# Questions at the interface: an antibody Fv against a DUF3024 protein

A tryptophan in a loop near the C terminus marks this site on the DUF3024 domain-containing protein from Brevibacterium. The site also takes in nonpolar strand residues and several charged helical ones.

Target sequence: MAIPERDIRRIEEWCLEHSPEELRQRTYVTCTVSRLLVTISLWNLCPGRSGEDHDWIEETFARLRYTASRGEWSIYRMNRNLRWRYYDLFMPSPDINAALRCIDRDETFAFWG

Starting Fv: VH: EVQLVQSGAEVKKPGASVKVSCKASGYNPRFHTAYWVRQAPGQGLEWIGEIYVYYGVTNFNEKFKSRATLTVDTSTSTAYLELSSLRSEDTAVYYCARRPTETYWGQGTLVTVSS VL: DIQMTQSPSSLSASVGDRVTITCKASQNIDSRLAWFQQKPGKAPKGLIYSADILQSGVPSRFSGSGSGTDFTLTISSLQPEDFATYYCQQYRSKPYTFGQGTKVEIK

A model of the two together, with the target as the first chain:
Amino acid sequence: MAIPERDIRRIEEWCLEHSPEELRQRTYVTCTVSRLLVTISLWNLCPGRSGEDHDWIEETFARLRYTASRGEWSIYRMNRNLRWRYYDLFMPSPDINAALRCIDRDETFAFWG
Amino acid sequence: EVQLVQSGAEVKKPGASVKVSCKASGYNPRFHTAYWVRQAPGQGLEWIGEIYVYYGVTNFNEKFKSRATLTVDTSTSTAYLELSSLRSEDTAVYYCARRPTETYWGQGTLVTVSS
Amino acid sequence: DIQMTQSPSSLSASVGDRVTITCKASQNIDSRLAWFQQKPGKAPKGLIYSADILQSGVPSRFSGSGSGTDFTLTISSLQPEDFATYYCQQYRSKPYTFGQGTKVEIK
């Protein structure tokens, strides 16, 4: 069983909305689909420790999981020990837009820092 | 809850400047803007411009670019719109939002320009 | 600039009516279209974004459709609180632009 194609397209649109052209030389967001998981990363252009290098730094901060047997999305966040934890402030939902709004709003500062 | 609170009404003479503030709370501003729109009495909505709160990058409607300045004070989460060389046709309610698609906007700031 | 044209400019309707408002873009805006409701003396309130996605807390009687250049806002059964002016806005290309508005009045 697979993620609904409509949901994949919506996630890709959301990702593009968070990668505005005027910011792409400083930062952007990627969404990587692997089976039933969507991994979301924030990319920032940062000077290297010496100040001579400019490196794109990836910060993988959120994961969407599709549970095909129930047709529902759930959210996971990266904790301080670099482990995925279920985000229990979001009730699993068949509505991908509800999950994306939760990440957008980020009321607890769990995702964007 | 997300809240956007704007500064109070202003009365100005032609040729003066006005600075409207918009204080945000209850959301993470990283990819949000201070998005500015105005509405003249009895008229529709007109986009003025935006500033990305975290990054300081601005975009303007060309109509306002020579007279408008957008700034952000990140320590207070407050955005500012300054409009100079005011004319009577600048009389309007000025609104802020955190993005173009926002459900709830600031309450509006009436700016009246009269001689 | 992308021009947004709403139709009609105003309409009269009764409670319970199905109301349809259209918005046409002068260029392709994909699905980057939002709908707003505004009551006199109040700020605009977002209803729909990405052409067809309801904002949180917006009643299900509101729906949006369309892509490209032709878009529609539908209120399936008009309620007393729905008498207001409605605006569409494109956010595909800057400057972002609004339709001229559609006033929905009680018949």
């Amino acid at each position: 069983m697979a993620i609904p194609e409509r949901d994949i397209r919506r996630i890709e649109e959301w990702c593009l909305e968070h990668s505005p052209e005027e910011l792409r030389q400083r930062t952007y967001v990627t969404c990587t689909v692997s089976r039933l998981l969507v991994t979301i990363s924030l990319w920032n252009l940062c000077p290297g420790r010496s100040g001579e290098d400019h490196d794109w730094i990836e910060e993988t901060f959120a994961r969407l999981r599709y549970t095909a047997s129930r047709g529902e999305w759930s959210i996971y966040r990266m904790n301080r020990n670099l482990r995925w934890r279920y985000y229990d402030l979001f009730m699993p939902s068949p509505d991908i837009n509800a999950a994306l709004r939760c990440i957008d709003r980020d009321e607890t500062f769990a995702f964007w820092g | 809850e997300v809240q956007l609170v704007q500064s109070g009404a202003e009365v100005k003479k032609p040729g003066a400047s006005v600075k409207v503030s918009c204080k945000a709370s209850g959301y993470n501003p990283r990819f949000h803007t201070a998005y500015w729109v105005r509405q003249a009495p009895g008229q529709g909505l007109e986009w003025i411009g935006e500033i990305y709160v975290y990054y300081g990058v601005t975009n303007f409607n060309e109509k306002f670019k020579s007279r408008a300045t957008l700034t952000v004070d990140t320590s207070t989460s407050t955005a500012y719109l300054e409009l100079s060389s005011l004319r009577s046709e600048d009389t309007a309610v000025y609104y802020c939002a955190r993005r173009p698609t926002e459900t709830y906007w600031g309450q509006g700031t009436l700016v009246t320009v009269s001689s | 600039d992308i021009q947004m044209t709403q139709s009609p400019s105003s309409l009269s309707a009764s409670v319970g009516d199905r109301v349809t408002i259209t918005c046409k873009a002068s260029q392709n805006i994909d699905s980057r279209l939002a709908w707003f409701q505004q009551k006199p003396g109040k700020a605009p309130k977002g209803l729909i974004y990405s052409a067809d996605i309801l904002q949180s807390g917006v009643p299900s009687r509101f729906s949006g459709s369309g892509s490209g250049t032709d878009f529609t806002l539908t209120i399936s059964s008009l309620q007393p609180e729905d008498f207001a002016t409605y605006y569409c806005q494109q956010y595909r290309s800057k400057p972002y632009t609004f339709g001229q508005g559609t006033k929905v009045e009680i018949k």

All structures and binding effects here come from computer modelling, not measurement. Binder residues carry HC (heavy chain) or LC (light chain), and unprefixed residues belong to the target. Numbering runs sequentially along each chain.

At the start, HC Phe31 nestles among Trp112, His18, Leu23, Thr27, Val29 and Leu42, while HC Tyr52, HC Asn59 and LC Lys94 surround Glu22. Each variant is built on, and compared with, the template: the best design so far.

## Variant 1

Problem: Would LC I29V with LC I53V be expected to raise or lower binding?

Solution: Raise it, most likely, and both replacements enter the template. LC position 29 has no persistent target contact before or after, and LC Val53 rests against Arg10 and Asn97 as the larger isoleucine does. The contacts do not explain the gain.

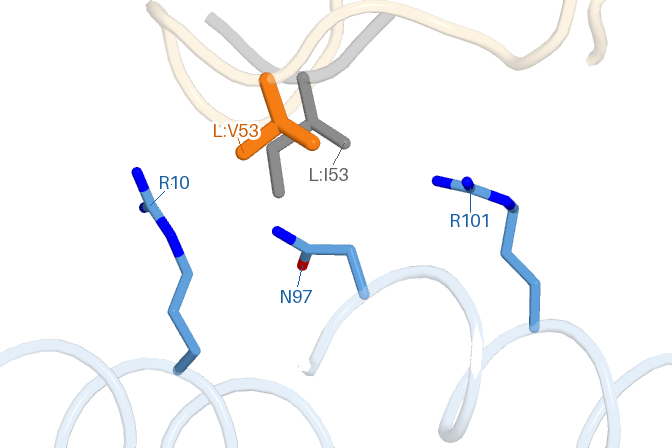
LC I53V, with the old side chain gray, the new one orange, and target Arg10, Asn97 and Arg101 blue. Dashes in these pictures mark polar contacts in a single prediction; only those that persist from model to model count as bonds in the text.

## Variant 2

Problem: Does HC P100I compromise recognition of the target?

Solution: No, predicted recognition improves, and the replacement is kept. Proline makes no lasting contact, whereas HC Ile100 lies against His18 and Asp104. HC Thr101 gains a hydrogen bond to Asp104 and HC Glu102 a salt bridge to Arg105, although HC Arg99 loses its bridge to Asp104. Removing proline's backbone constraint may let CDR-H3 settle more favorably.

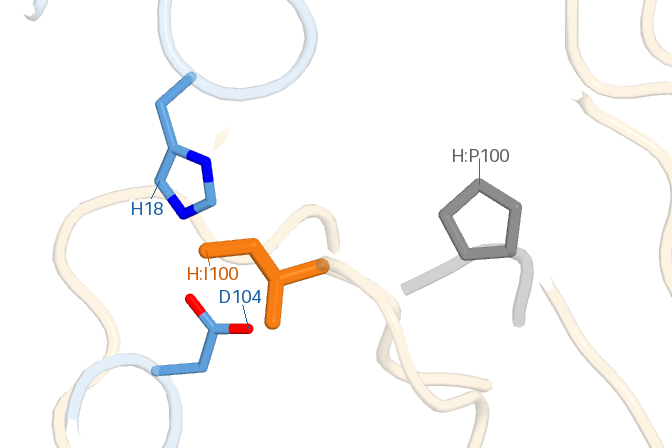
HC P100I with target His18 and Asp104, the old binder superimposed on the new pose.

## Variant 3

Problem: Do HC R30L and LC K94I make the association less stable?

Solution: Yes, the modelled association is far less stable. HC Arg30 lies against Trp112 and hydrogen-bonds to its backbone, while LC Lys94 pairs with Glu22. The variant docks differently, with HC Leu30 against Pro20 and LC Ile94 disengaged. Losing either polar anchor could be responsible.

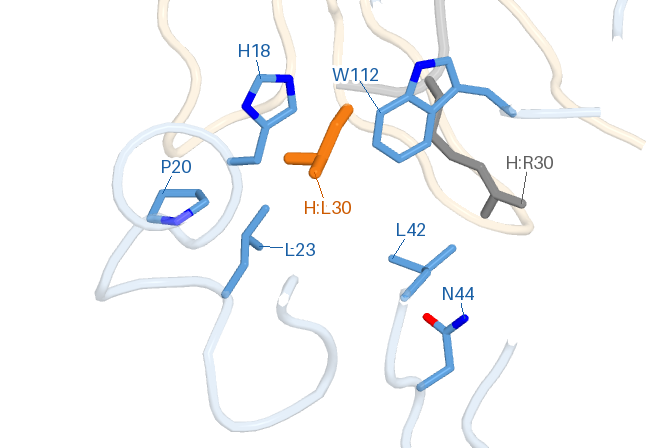
HC R30L with target Pro20, Leu42 and Trp112 among the residues shown.

## Variant 4

Problem: Would LC V53I be expected to raise or lower binding?

Solution: Neither; predicted binding is about level, so valine stays. In this template valine touches only Asn97, and isoleucine also reaches Arg10. The extra carbon seems to matter little, which cautions against crediting this position for variant 1.

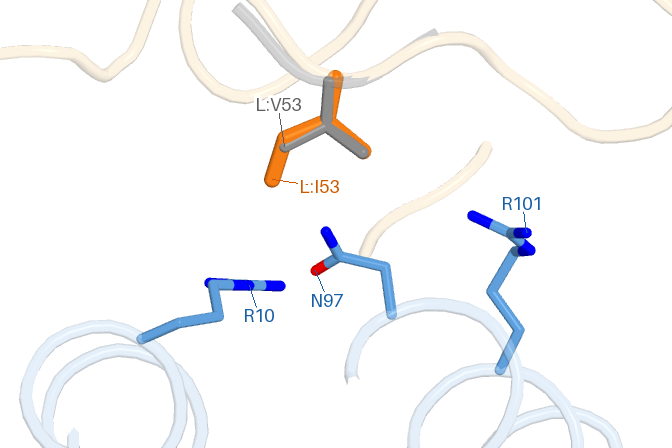
LC V53I with target Arg10, Asn97 and Arg101.

## Variant 5

Problem: Do HC P29N, HC Y52L and HC N59R compromise recognition?

Solution: No, computed recognition is essentially unaffected, and the template stands. HC Leu52 keeps tyrosine's contacts with Pro20 and Leu23 but lets go of Glu22. HC Arg59 turns a hydrogen bond with Glu22 into a salt bridge, and HC Asn29, unlike proline, hydrogen-bonds to His18 and Asp104. HC Asn28 loses contacts, so gains and losses may cancel.

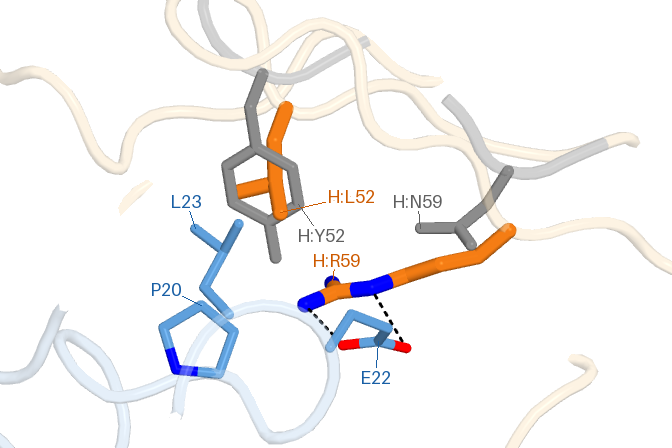
HC Y52L and HC N59R with target Pro20, Glu22 and Leu23.

## Variant 6

Problem: Is the association less stable with HC N28S and HC E102K?

Solution: Yes, it is predicted to be much less stable, with no reliable placement of the Fv. In the template, HC Asn28 hydrogen-bonds to Arg105, Asp106 and Gly113, and HC Glu102 lies against Arg101 while pairing with Arg105. Serine may be too short, and lysine may repel the arginines; the effects cannot be separated.

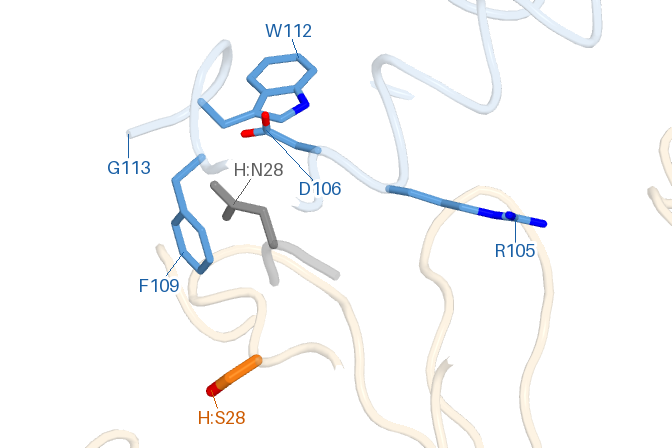
HC N28S overlaid on the template's pose, with target Arg105, Asp106, Phe109, Trp112 and Gly113.

## Variant 7

Problem: Would HC Y55F, HC I100Y and LC D52W be expected to raise or lower binding?

Solution: Lower it, most likely. HC Phe55 still touches Leu23 and Thr27 but lacks tyrosine's hydrogen bonds to Thr27 and Arg26. HC Tyr100 keeps Asp104 and loses His18. LC Trp52 leans on Arg6 and Arg10, giving up a salt bridge to Arg10. Added aromatic bulk apparently fails to repay these losses.

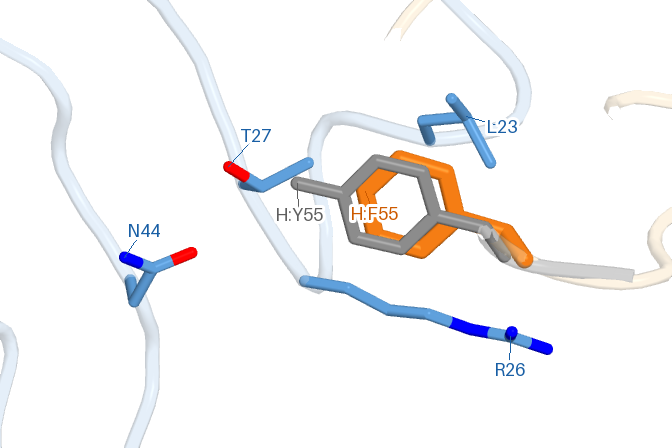
HC Y55F with target Leu23, Arg26, Thr27 and Asn44.

## Variant 8

Problem: Is recognition compromised by HC Y52I, HC N59K and LC S50F?

Solution: No, predicted recognition hardly moves, and none is adopted. HC Ile52 retains Pro20 and Leu23, and HC Lys59 touches Glu22, but both positions lose their hydrogen bonds to that glutamate. LC Phe50 covers Glu13 and Trp14 where serine only grazes the target, perhaps compensating.

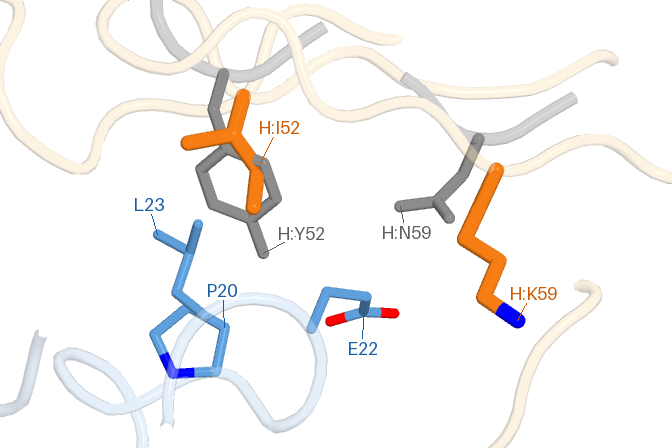
HC Y52I and HC N59K with target Pro20, Glu22 and Leu23.

## Variant 9

Problem: Do HC G26E, HC V57T and LC S50M destabilize the association?

Solution: No, computed stability is about the same, so the template remains. HC position 26 still only brushes Glu107. HC Thr57, shaped like valine, keeps Glu22 and Leu23 and adds a hydrogen bond to Arg26, while LC Met50 reaches Glu13. Bonds lost at HC Asn28 may offset these additions.

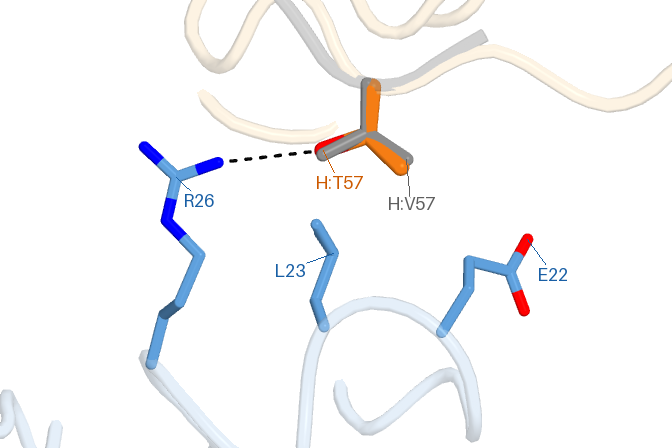
HC V57T with target Glu22, Leu23 and Arg26.

## Variant 10

Problem: Should LC Y49Q with LC Y91D raise or lower predicted binding?

Solution: Neither; it likely stays level, and the pair is not retained. LC Gln49 loses tyrosine's hydrogen bond to Arg101, and LC Asp91 gives up a marginal contact with Glu17. A new salt bridge from HC Glu102 to Arg101 may make up the difference.

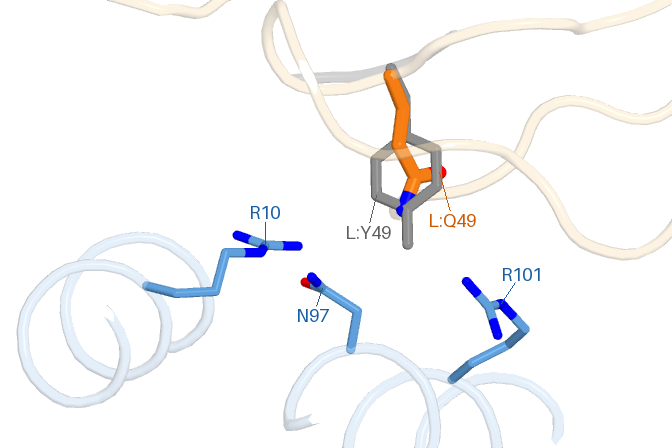
LC Y49Q with target Arg10, Asn97 and Arg101.

## Variant 11

Problem: Do HC G26V, HC Y52R and LC R32D compromise recognition?

Solution: Yes, predicted recognition suffers severely, and no trustworthy pose emerges. HC Gly26 and LC Arg32 only skim the target, whereas HC Tyr52 covers Pro20, Glu22 and Leu23. Arginine may suit that partly nonpolar surface poorly despite the nearby acid, though the other replacements could also disturb their loops.

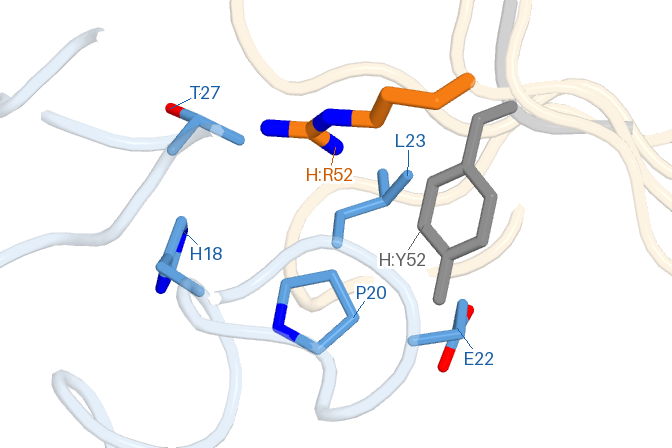
HC Y52R with target His18, Pro20, Glu22, Leu23 and Thr27.

## Variant 12

Problem: Does HC Y52D make the association less stable?

Solution: Yes, modelled stability falls sharply. Tyrosine's packing and its hydrogen bond to Glu22 disappear, the Fv shifts, and HC Asp52 merely grazes Arg105. HC Phe31 also loses Leu23 and Thr27. A short acid probably both fails to cover Pro20 and Leu23 and repels Glu22, which already has HC Glu50 nearby.

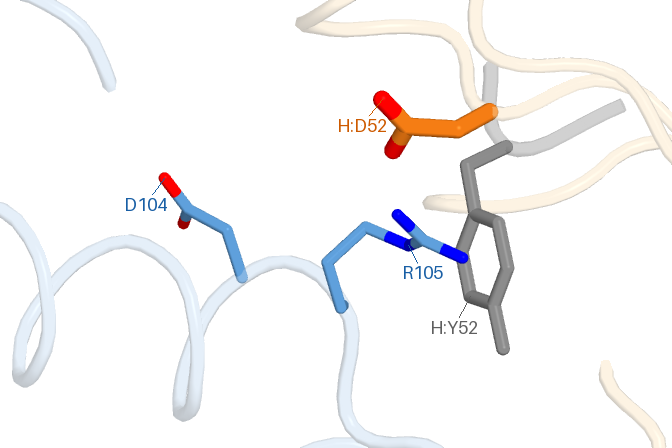
HC Y52D with target Asp104 and Arg105, the old binder superimposed on the new pose.

## Variant 13

Problem: Would HC P29S, HC R99K and LC V53I be expected to raise or lower binding?

Solution: Raise it, most likely, and all three join the template. Unlike proline, HC Ser29 touches Asp104 and Trp112 and forms a backbone-to-backbone hydrogen bond with Asp104, while HC Asn28 rearranges its bonds. HC position 99 stays disengaged, and LC Ile53 regains Arg10, a neutral change in variant 4. Serine, with the backbone NH that proline lacks, is a plausible contributor but is not tested alone.

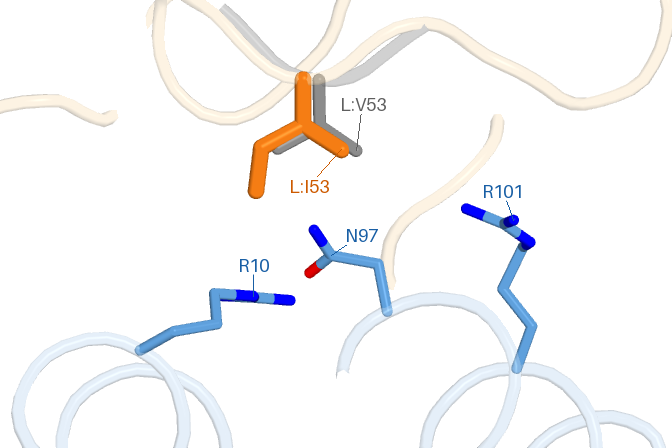
LC V53I with target Arg10, Asn97 and Arg101.

## Variant 14

Problem: Is recognition compromised by HC S29I, HC V57K and LC I53V?

Solution: Yes, computed recognition is far poorer. The Fv shifts, and all three positions lose their partners: Asp104 and Trp112 for HC 29, Glu22 and Leu23 for HC 57, Arg10 and Asn97 for LC 53. Since LC Val53 is tolerated elsewhere, bulk at HC 29 or a long charged side chain at HC 57 seems the likelier cause.

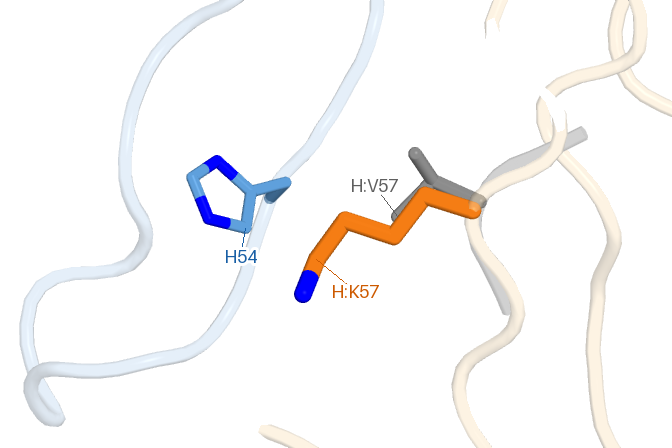
HC V57K with target His54, the old binder superimposed on the new pose.

## Variant 15

Problem: Is the association less stable with HC F31N and LC Y49N?

Solution: Yes, predicted stability drops. Of the broad, largely nonpolar pocket around HC Phe31, the small polar asparagine touches only Trp112. LC Asn49 loses the hydrogen bond to Arg101, and HC Ser29 releases Asp104. Variant 10 tolerates losing that Arg101 bond, so the underfilled pocket is the stronger suspect.

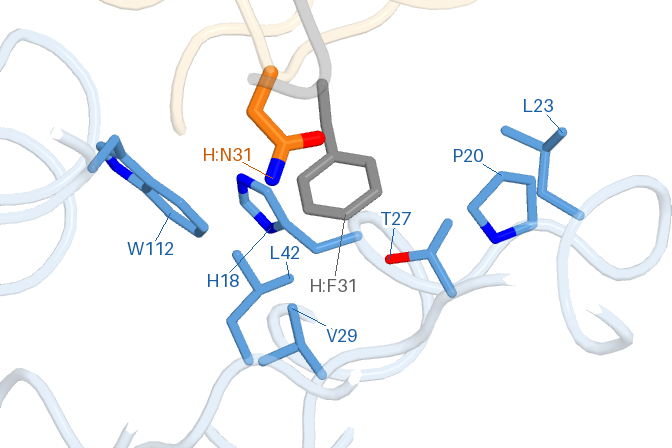
HC F31N with target His18, Pro20, Leu23, Thr27, Val29, Leu42 and Trp112.

## Variant 16

Problem: Would HC R30Y, HC Y55L and HC I100E be expected to raise or lower binding?

Solution: Lower it greatly, most likely, and the complex cannot be modelled with confidence. The replaced residues hold Leu42 and Trp112 (HC Arg30), Leu23 and Thr27 (HC Tyr55), and His18 and Asp104 (HC Ile100). Glutamate beside Asp104 could be repelled, but any of the three may contribute.

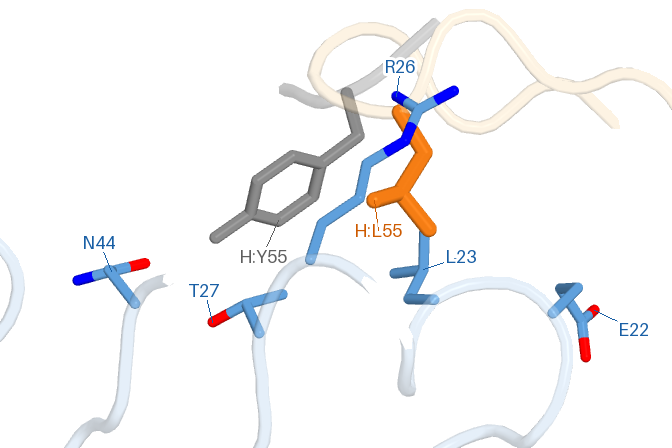
HC Y55L overlaid on the template's pose, with target Glu22, Leu23, Arg26, Thr27 and Asn44.

## Variant 17

Problem: Do HC T101S and LC I53V compromise recognition?

Solution: No, modelled recognition is much the same, and the template is kept. HC Ser101 trades threonine's hydrogen bond to Asp104 for bonds to Arg10 and Glu17, while LC Val53 keeps Asn97 and loses Arg10. A small hydroxyl side chain seems able to find alternative partners here.

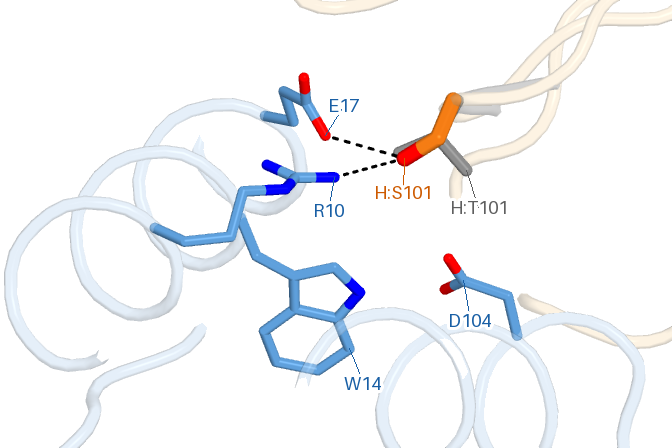
HC T101S with target Arg10, Trp14, Glu17 and Asp104.

## Variant 18

Problem: Does HC N59I destabilize the association?

Solution: No, predicted stability is about the same, and asparagine stays. Isoleucine rests against Glu22 instead of hydrogen-bonding to it, and HC Val57 loses its Glu22 contact. That hydrogen bond appears dispensable, consistent with variants 5 and 8.

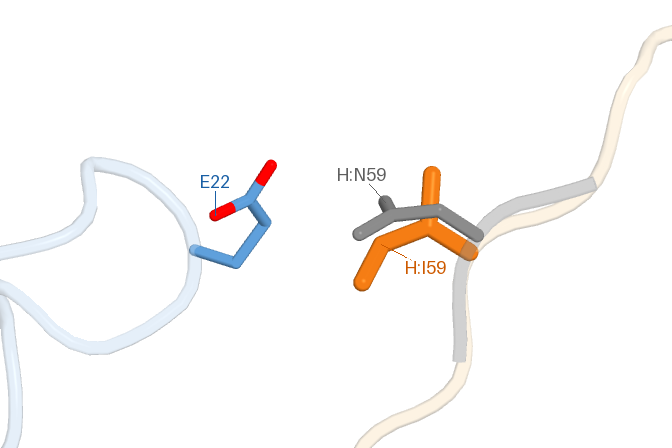
HC N59I with target Glu22.

## The resulting design

The best design overall is variant 13, predicted to bind far better than the start. It carries HC P29S, HC R99K, HC P100I and LC I29V, with LC position 53 back at its original isoleucine.

Final Fv: VH: EVQLVQSGAEVKKPGASVKVSCKASGYNSRFHTAYWVRQAPGQGLEWIGEIYVYYGVTNFNEKFKSRATLTVDTSTSTAYLELSSLRSEDTAVYYCARKITETYWGQGTLVTVSS VL: DIQMTQSPSSLSASVGDRVTITCKASQNVDSRLAWFQQKPGKAPKGLIYSADILQSGVPSRFSGSGSGTDFTLTISSLQPEDFATYYCQQYRSKPYTFGQGTKVEIK

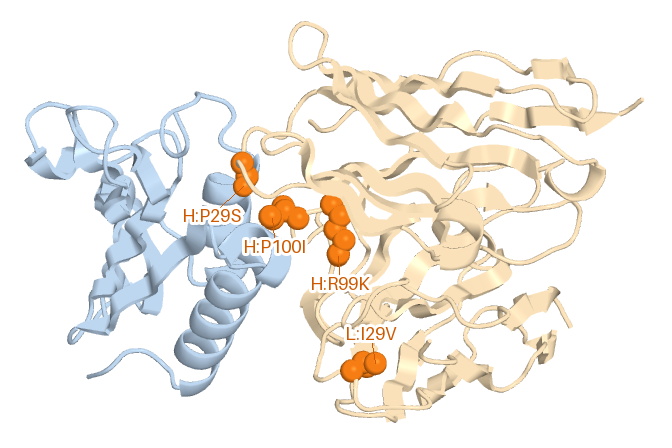
The whole final complex, with the target pale blue, the binder pale orange and side chains that differ from the start as orange spheres.

## What does this target want from a binder?

The predictions favor an interface led by the heavy chain, with a large nonpolar side chain such as HC Phe31 in the pocket beside Trp112. HC 52 should cover Pro20 and Leu23: tyrosine does so, and leucine or isoleucine is tolerated alongside other replacements. HC Tyr55 adds packing and a hydrogen bond at Thr27.

Around Asp104 and the following loop, the favored design has isoleucine at HC 100 and a small polar serine at HC 29, both in place of proline. It retains HC Asn28 for hydrogen bonding, HC Arg30 at Trp112, acidic HC Glu102 facing Arg105, and basic LC Lys94 facing Glu22. Of these, only HC Ile100 is tested alone.

The clearest thing to avoid is an acid at HC 52. Combined replacements also warn against new charges at HC 52, 57 and 100, charge reversal at HC 102, and a small polar residue at HC 31. HC 59 and LC 53 appear forgiving, and extra contacts at the rim do not reliably improve predicted binding.